# Binding a charged helical surface on a DUF1641 domain-containing protein

The site considered here, on a DUF1641 domain-containing protein from Syntrophobacteraceae, is mostly helical and crowded with acidic and basic side chains, with a few nonpolar residues among them. Charged groups are already well solvated by water, so a binder must repay the cost of covering them while avoiding repulsion from their neighbours. All structures and binding outcomes below were computed, and none was measured.

Target sequence: MAEIKSTLDLVMERTRNLTLTEEEKREQALSEFRDNLKGLLQKYQDKILTVEQFKRELHSLKESSTASDNTTVIRLIAGRLDPDRDNHMLLTLLSDVCSLDVHGIISILEDYRKHLESAAHDIMAGMVKALSTKGISGTAVVPNLDASPEWPKAQIEGRKRFEAMLDREIRRLSSIT

Starting minibinder, 63 residues: MSIPYSRAFAEKQEKRVRKLIKKAKKGDEEARRELEELYEQLKDYPNFRMDDVLEILERFLSR

Folding the sequences together gives this model.
Amino acid sequence: MAEIKSTLDLVMERTRNLTLTEEEKREQALSEFRDNLKGLLQKYQDKILTVEQFKRELHSLKESSTASDNTTVIRLIAGRLDPDRDNHMLLTLLSDVCSLDVHGIISILEDYRKHLESAAHDIMAGMVKALSTKGISGTAVVPNLDASPEWPKAQIEGRKRFEAMLDREIRRLSSIT
Amino acid sequence: MSIPYSRAFAEKQEKRVRKLIKKAKKGDEEARRELEELYEQLKDYPNFRMDDVLEILERFLSR
Repeated sequence: MAEIKSTLDLVMERTRNLTLTEEEKREQALSEFRDNLKGLLQKYQDKILTVEQFKRELHSLKESSTASDNTTVIRLIAGRLDPDRDNHMLLTLLSDVCSLDVHGIISILEDYRKHLESAAHDIMAGMVKALSTKGISGTAVVPNLDASPEWPKAQIEGRKRFEAMLDREIRRLSSIT
Repeated sequence: MSIPYSRAFAEKQEKRVRKLIKKAKKGDEEARRELEELYEQLKDYPNFRMDDVLEILERFLSR
């Protein structure tokens, strides 16, 4: 049995469909913005773009995009941070383009380095002592850190500590912008 | 051993989520369950490196 929908039902159905279409357009625009920004980031890190060229390209991208926000920019740049690599170029973007105080991030990177150096020193000291009890000693004795079962554990723990500290700092920086 | 929420982990998960969403839109129920499971994991253990993935999941799953 066919039913005739009320005028209100038809309006509500059309409004719902238009809303879903607009949400799909916004999500596609945001996804496109993220993909374009990842491309700009790669060109900058490959030294194809200078900081000033990156800034101009980002401004142009924001002008042509129907969906963008500064939190997304911060997350994508900070998401490239790697404590086992040189981060000076990314820190420059966070400071000069995002206008963030990066001293906290720099301290977190230094803490990671110091943490691993201390762990490596302690592990090597233990290996030297163990060799000495076996009658192997002298200043020419250099234990192999990679042979220690403790070294991979220290690296994992150091990285977990770093990622937790970085997450807290990035969320703090994002909340004040 | 993969470090949770490292850069490499986050990049891998974004690619995985994009593939799973494409399958779920075609009616793949297993892909949809994998997306729901990942969403619950990210809600329980959040990290900024995964925020974009979480937003994508929230929108697709209507959360």

In the starting model, binder Phe48 lay against target Ala78, Gly79, Leu166, Asp167 and Ile170, while binder Arg49 reached the backbone of target Gly79 and Leu81 and the carboxylate of Glu163. Binder helix 1 faced target Arg34, Asp35, Lys38 and Arg80. Each design carried binder mutations made on the running best, initially this starting sequence, and was compared with it.

## Helix 3 and its surroundings

Met1Glu/Phe48Ile left the minibinder a weaker predicted binder. Ile48 still met target Leu166 and Ile170 and added Arg75, but lost Ala78, Gly79 and the backbone hydrogen bond to Asp167. The shorter, branched side chain may have covered this patch less well, although the effect of Glu1, which made no lasting contact, could not be separated.

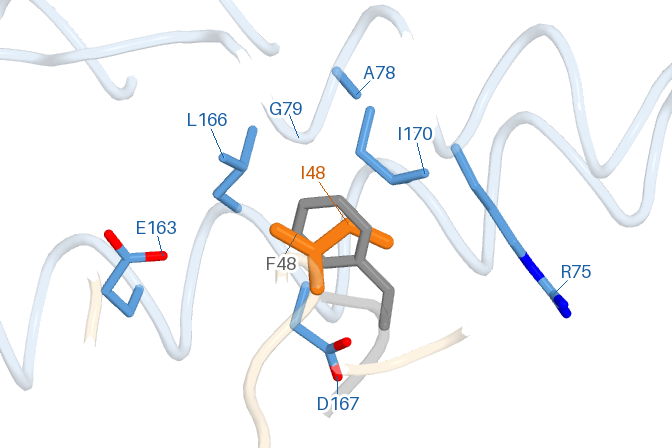
Phe48Ile near target Ala78, Gly79, Leu166 and Ile170, with the old side chain in gray, the new one in orange and target residues in blue. These views use one predicted model apiece and draw its polar contacts as dashes; the text goes by what most predictions agree on, which may be fewer bonds.

Introducing Glu14Asp/Phe48Lys/Glu55Trp sharply lowered predicted binding. No reliable placement emerged. The mutations put a charge at the largely nonpolar contact of Phe48 and altered the partners of target Lys38 and Arg75, so several causes were plausible.

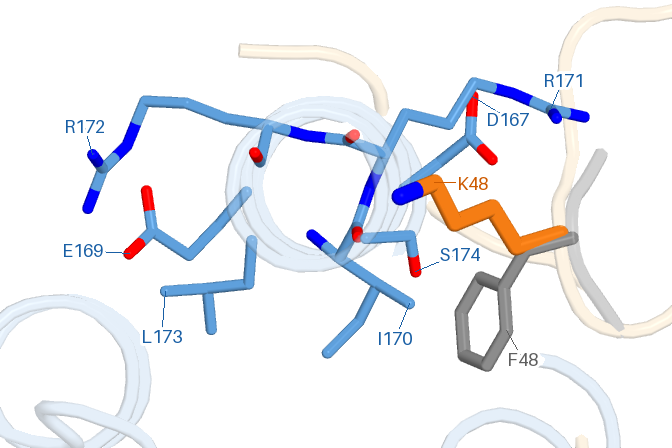
Phe48Lys, with the variant laid onto the earlier pose, near target Asp167, Ile170 and Arg171.

With Arg7Gln/Arg49His, modelled binding dropped steeply, and the binder's position became uncertain. Gln7 removed a positive charge from beside target Arg80, but histidine, shorter than arginine and usually neutral, probably could not bridge the target's Gly79 and Leu81 backbone and Glu163.

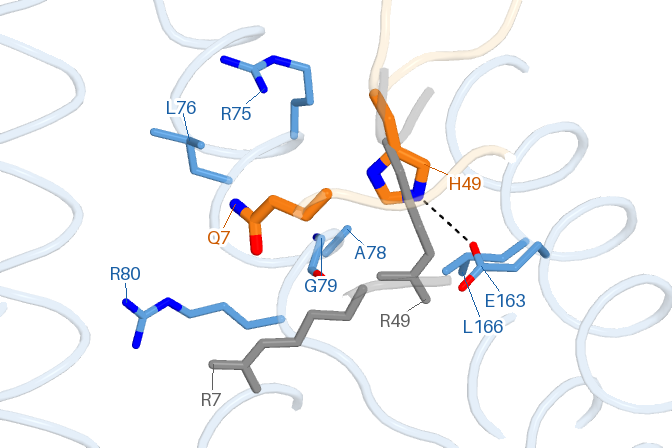
Arg49His and Arg7Gln near target Gly79, Arg80 and Glu163.

The Asp52Tyr/Arg59Thr variant was predicted to bind better and became the running best. Asp52 had touched only target Arg34, whereas the tyrosine ring also covered Leu30. Thr59 met target Glu23 instead of Glu27 and removed a positive charge from near Arg26. Elsewhere, binder Glu14 gained a salt bridge to target Arg34, and binder Arg18 a hydrogen bond to target Ser31. Added nonpolar contact and reduced repulsion may both have helped.

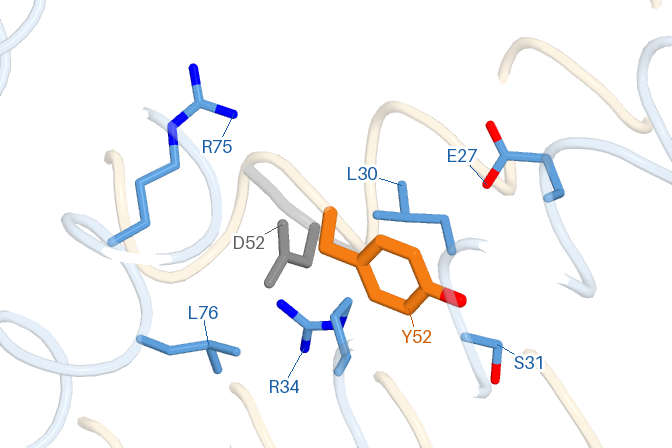
Asp52Tyr near target Leu30 and Arg34.

Lys25Phe/Phe48Asn/Glu55Leu gave a far weaker predicted binder, with no dependable pose. Leu55 removed an acid that now lay near target Glu27, but Phe25 gave up a salt bridge to target Glu24, and the small, polar Asn48 seemed a poor substitute for a ring against target Leu166 and Ile170.

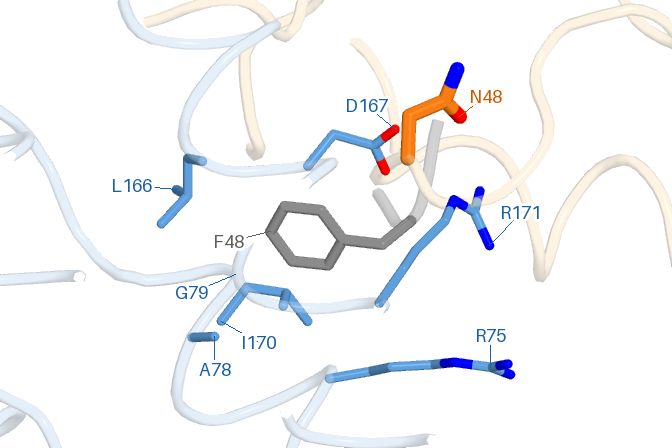
Phe48Asn, with the variant laid onto the earlier pose, near target Ala78, Leu166 and Ile170.

## Helix 1 and the polar contacts

Introducing Glu14Leu/Arg18Tyr/Arg49Ile greatly reduced predicted binding. The binder adopted another pose, in which none of the new residues held a consistent contact. Their uncharged side chains could not reproduce the salt bridges from position 14 to target Arg34 and Lys38, from 18 to Asp35, or from 49 to Glu163.

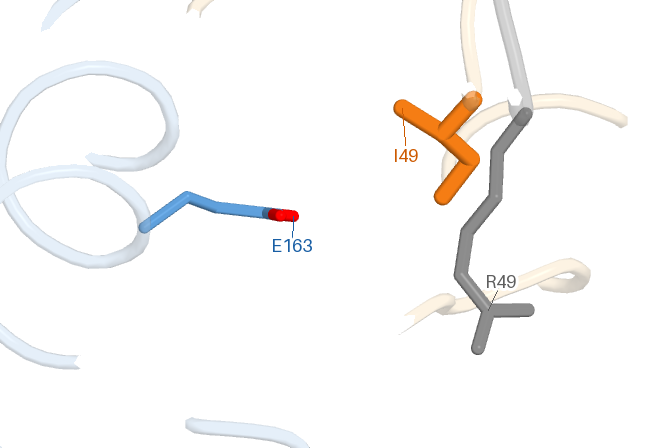
Arg49Ile, with the old binder laid onto the new pose, near target Glu163.

With Ile3Lys/Arg7Met/Arg18Lys, modelled binding rose, and this design became the running best. Met7 rested against target Gly79, where Arg7 had crowded the similarly charged Arg80. Lys18 kept the hydrogen bond to target Ser31 without the salt bridge to Asp35, and position 3 made no regular contact before or after. Binder Asn47 gained a hydrogen bond to target Glu163. Relief of repulsion was a plausible explanation, though no mutation was isolated.

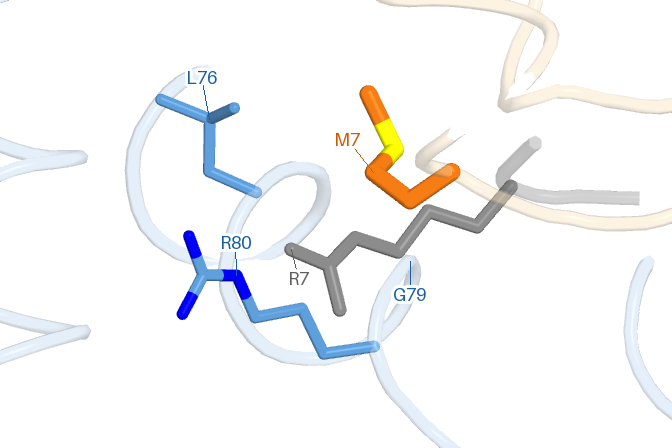
Arg7Met near target Leu76, Gly79 and Arg80.

The Met7Lys/Glu11Lys/Asp51Ala variant bound far worse in the prediction and could not be placed with confidence. It restored a positive charge at position 7, put another where Glu11 had touched target Lys38, and removed the acid that paired with target Arg75 and Arg171. Each change could have been unfavorable against these basic residues.

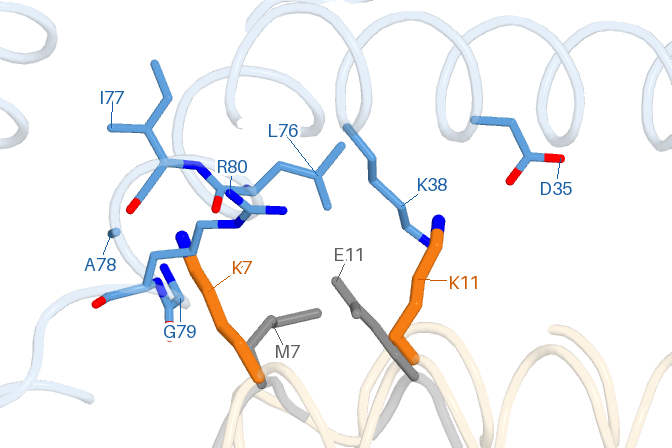
Met7Lys and Glu11Lys, with the variant laid onto the earlier pose, near target Lys38, Gly79 and Arg80.

Met1Gln/Glu11Phe/Phe48Leu left a much weaker predicted binder, without a settled pose. Met1 had made no stable contact, so the other positions were likelier causes. Leu48 remained nonpolar but lacked the flat ring, while Phe11 replaced an acid beside target Lys38.

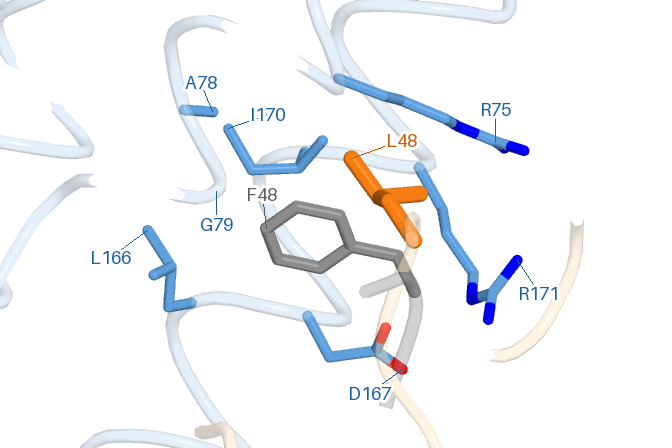
Phe48Leu, with the variant laid onto the earlier pose, near target Gly79, Leu166 and Ile170.

Introducing Glu11Ile/Phe48Ala also lowered predicted binding severely, and no trustworthy complex resulted. A methyl group could cover little of the target patch occupied by Phe48, and Ile11 again removed the negative charge beside target Lys38.

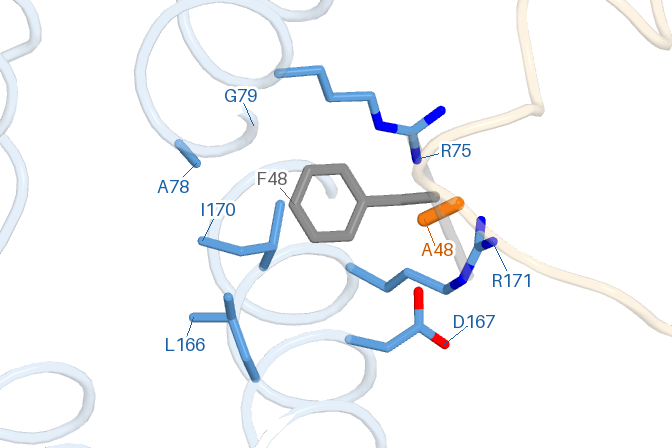
Phe48Ala, with the variant laid onto the earlier pose, near target Ala78, Leu166 and Ile170.

With Glu14Asp/Arg49Lys, modelled binding fell steeply, although both charges were conserved. Asp14 no longer engaged target Arg34 or Lys38, even as binder Glu11 formed a salt bridge to the latter. Lys49 still paired with target Glu163 but lost the hydrogen bonds to the Gly79 and Leu81 backbone. This suggested that glutamate's reach, arginine's branched array of hydrogen-bond donors, or both mattered beyond charge.

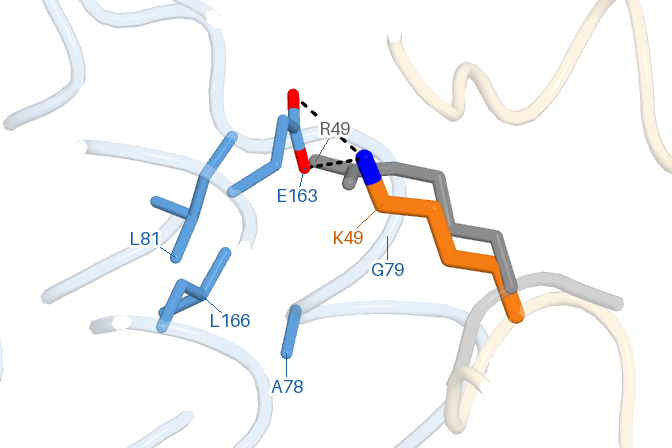
Arg49Lys near target Gly79, Leu81 and Glu163.

## The loops and the start of helix 3

The Tyr5Pro/Lys18Arg variant was predicted to bind worse. Tyr5 had lain against target Lys160 and Glu163, whereas Pro5 only grazed Asp82 and Arg159. Binder Met1 and Ser2 found new hydrogen bonds, but binder Asn47 lost its own to target Glu163. Since Arg18 still bonded to target Ser31, the altered loop seemed the likelier cause.

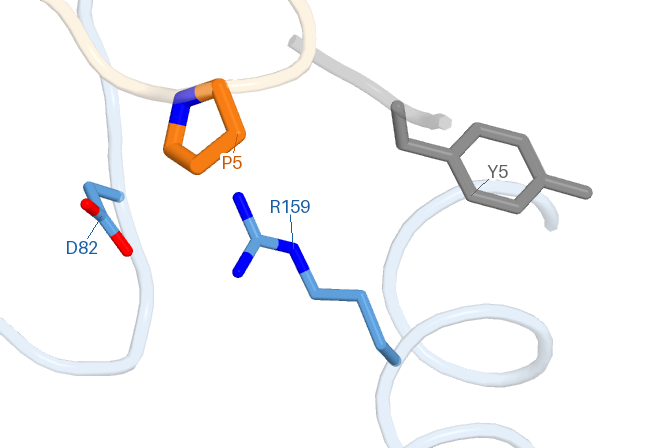
Tyr5Pro, with the old binder laid onto the new pose, near target Asp82 and Arg159.

Glu14Gln/Phe48Met produced a far weaker predicted binder whose placement was unreliable. Glutamine kept the length of Glu14 without the charge that had paired with target Arg34 and Lys38, and flexible methionine replaced a rigid ring. Either change could have contributed.

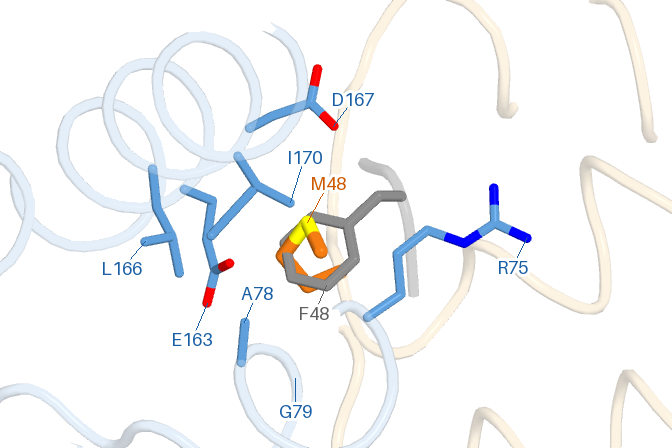
Phe48Met near target Ala78, Gly79, Leu166 and Ile170.

Introducing Tyr5Phe/Phe48Val lowered predicted binding. Phe5 retained the target contacts of tyrosine and added Arg159. Val48 touched the same target residues as Phe48 but lost the backbone hydrogen bond to Asp167, while binder Arg49 lost its bond to target Leu81 and binder Asn47 its bond to target Glu163. The smaller side chain may have seated this segment differently.

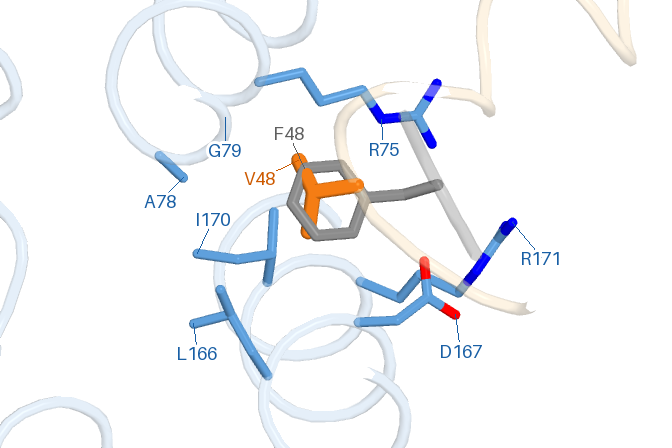
Phe48Val near target Arg75, Gly79, Leu166, Asp167 and Ile170.

With Phe48Ser/Arg49Glu/Tyr52Phe, modelled binding declined. The binder took a different pose, with Ser48 and Phe52 disengaged and Glu49 near the similarly charged target Glu163. The contacts did not explain why such drastic changes cost less than some conservative ones.

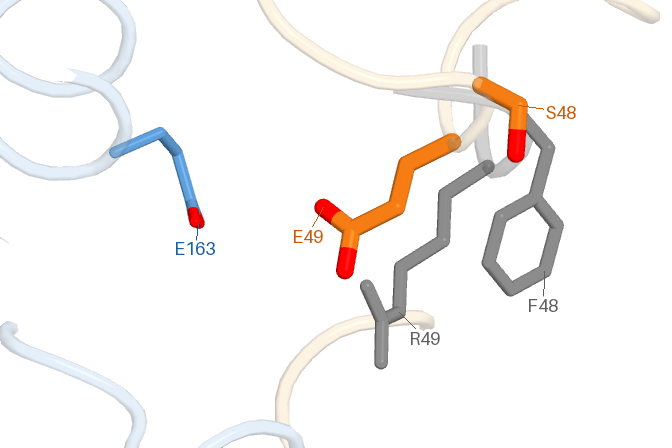
Phe48Ser and Arg49Glu, with the old binder laid onto the new pose, near target Glu163.

## The contacts around target Lys38 and Glu163

The Met1His/Glu11Leu/Glu14Lys variant was predicted to bind far worse. His1 stayed clear of the target, and Leu11 only brushed target Lys38. Lys14 paired with target Asp35 but gave up Arg34 and Lys38, suggesting that the basic residues were the more valuable partners here.

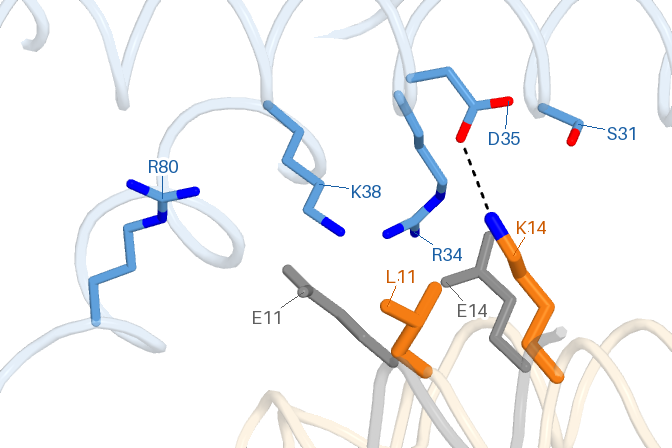
Glu14Lys and Glu11Leu near target Arg34, Asp35 and Lys38.

Asn47Leu/Phe48Met/Arg49Lys left a much weaker predicted binder. Leu47 touched target Glu163 but could not supply asparagine's side-chain hydrogen bond. Met48 kept most contacts of the ring but missed target Gly79, and Lys49 again lost the bonds to the target backbone. Binder Asp51 also lost its salt bridge to target Arg171. These losses may have accumulated.

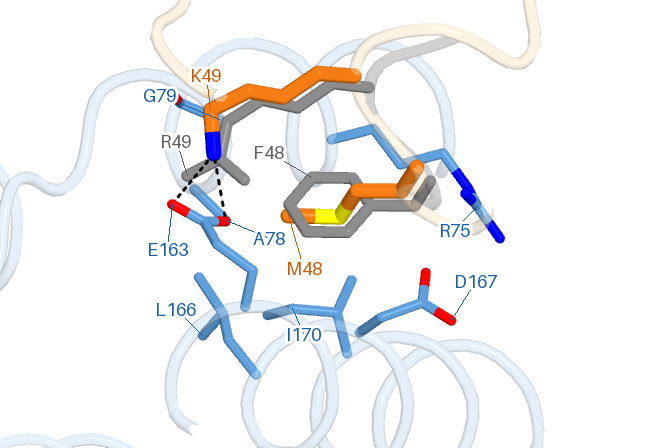
Phe48Met and Arg49Lys near target Gly79, Glu163, Leu166 and Ile170.

Introducing Glu11Met/Lys18Met reduced predicted binding. Met11 lay against target Arg34 as well as Lys38, but Met18 lost the hydrogen bond to target Ser31. Binder Glu14 bonded to that serine instead and lost its salt bridge to target Lys38. Added nonpolar contact apparently did not compensate for the rearranged polar network.

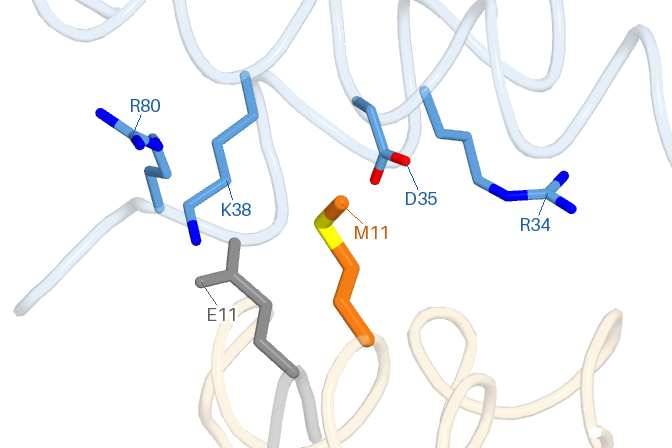
Glu11Met near target Arg34, Asp35 and Lys38.

## What the target asks of a binder

The best design overall combined Asp52Tyr/Arg59Thr with Ile3Lys/Arg7Met/Arg18Lys. It was predicted to bind far better than the start, and its modelled interface was confident.

Final sequence: MSKPYSMAFAEKQEKRVKKLIKKAKKGDEEARRELEELYEQLKDYPNFRMDYVLEILETFLSR

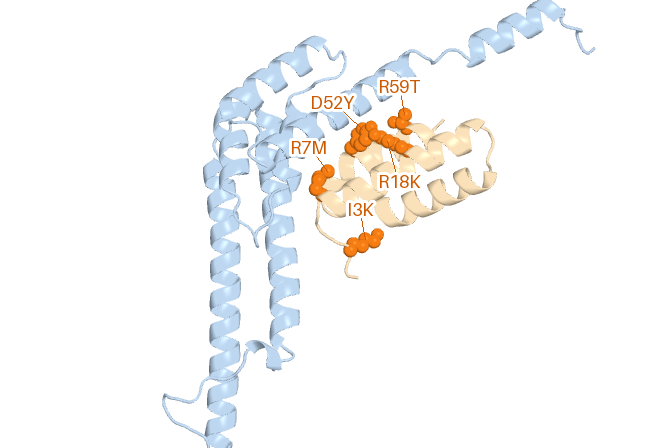
The whole final complex, with the target in pale blue, the binder in pale orange and side chains that differ from the start as orange spheres.

Because mutations always came in groups, the preferences at individual positions remain inferences. The predictions favored phenylalanine at binder position 48, against target Ala78, Gly79, Leu166 and Ile170, and arginine at 49, joining the target's Gly79 and Leu81 backbone to Glu163. They also favored glutamate at 14, reaching target Arg34 and Lys38. Every design that replaced any of these ranked lower, even when charge or nonpolar character was conserved.

Around this core, the models favored tyrosine at binder position 52 over target Leu30 and Arg34, uncharged methionine at 7 beside target Gly79, and threonine over arginine at 59. They supported retaining binder Glu11 near target Lys38, Asp51 between target Arg75 and Arg171, Tyr5 and Asn47 beside target Glu163, and a hydrogen-bond donor such as Lys18 facing target Ser31. They argued against positive charge at binder positions 7, 11 and 14, against smaller or non-aromatic side chains at 48, and against exchanging well-placed polar contacts for nonpolar bulk.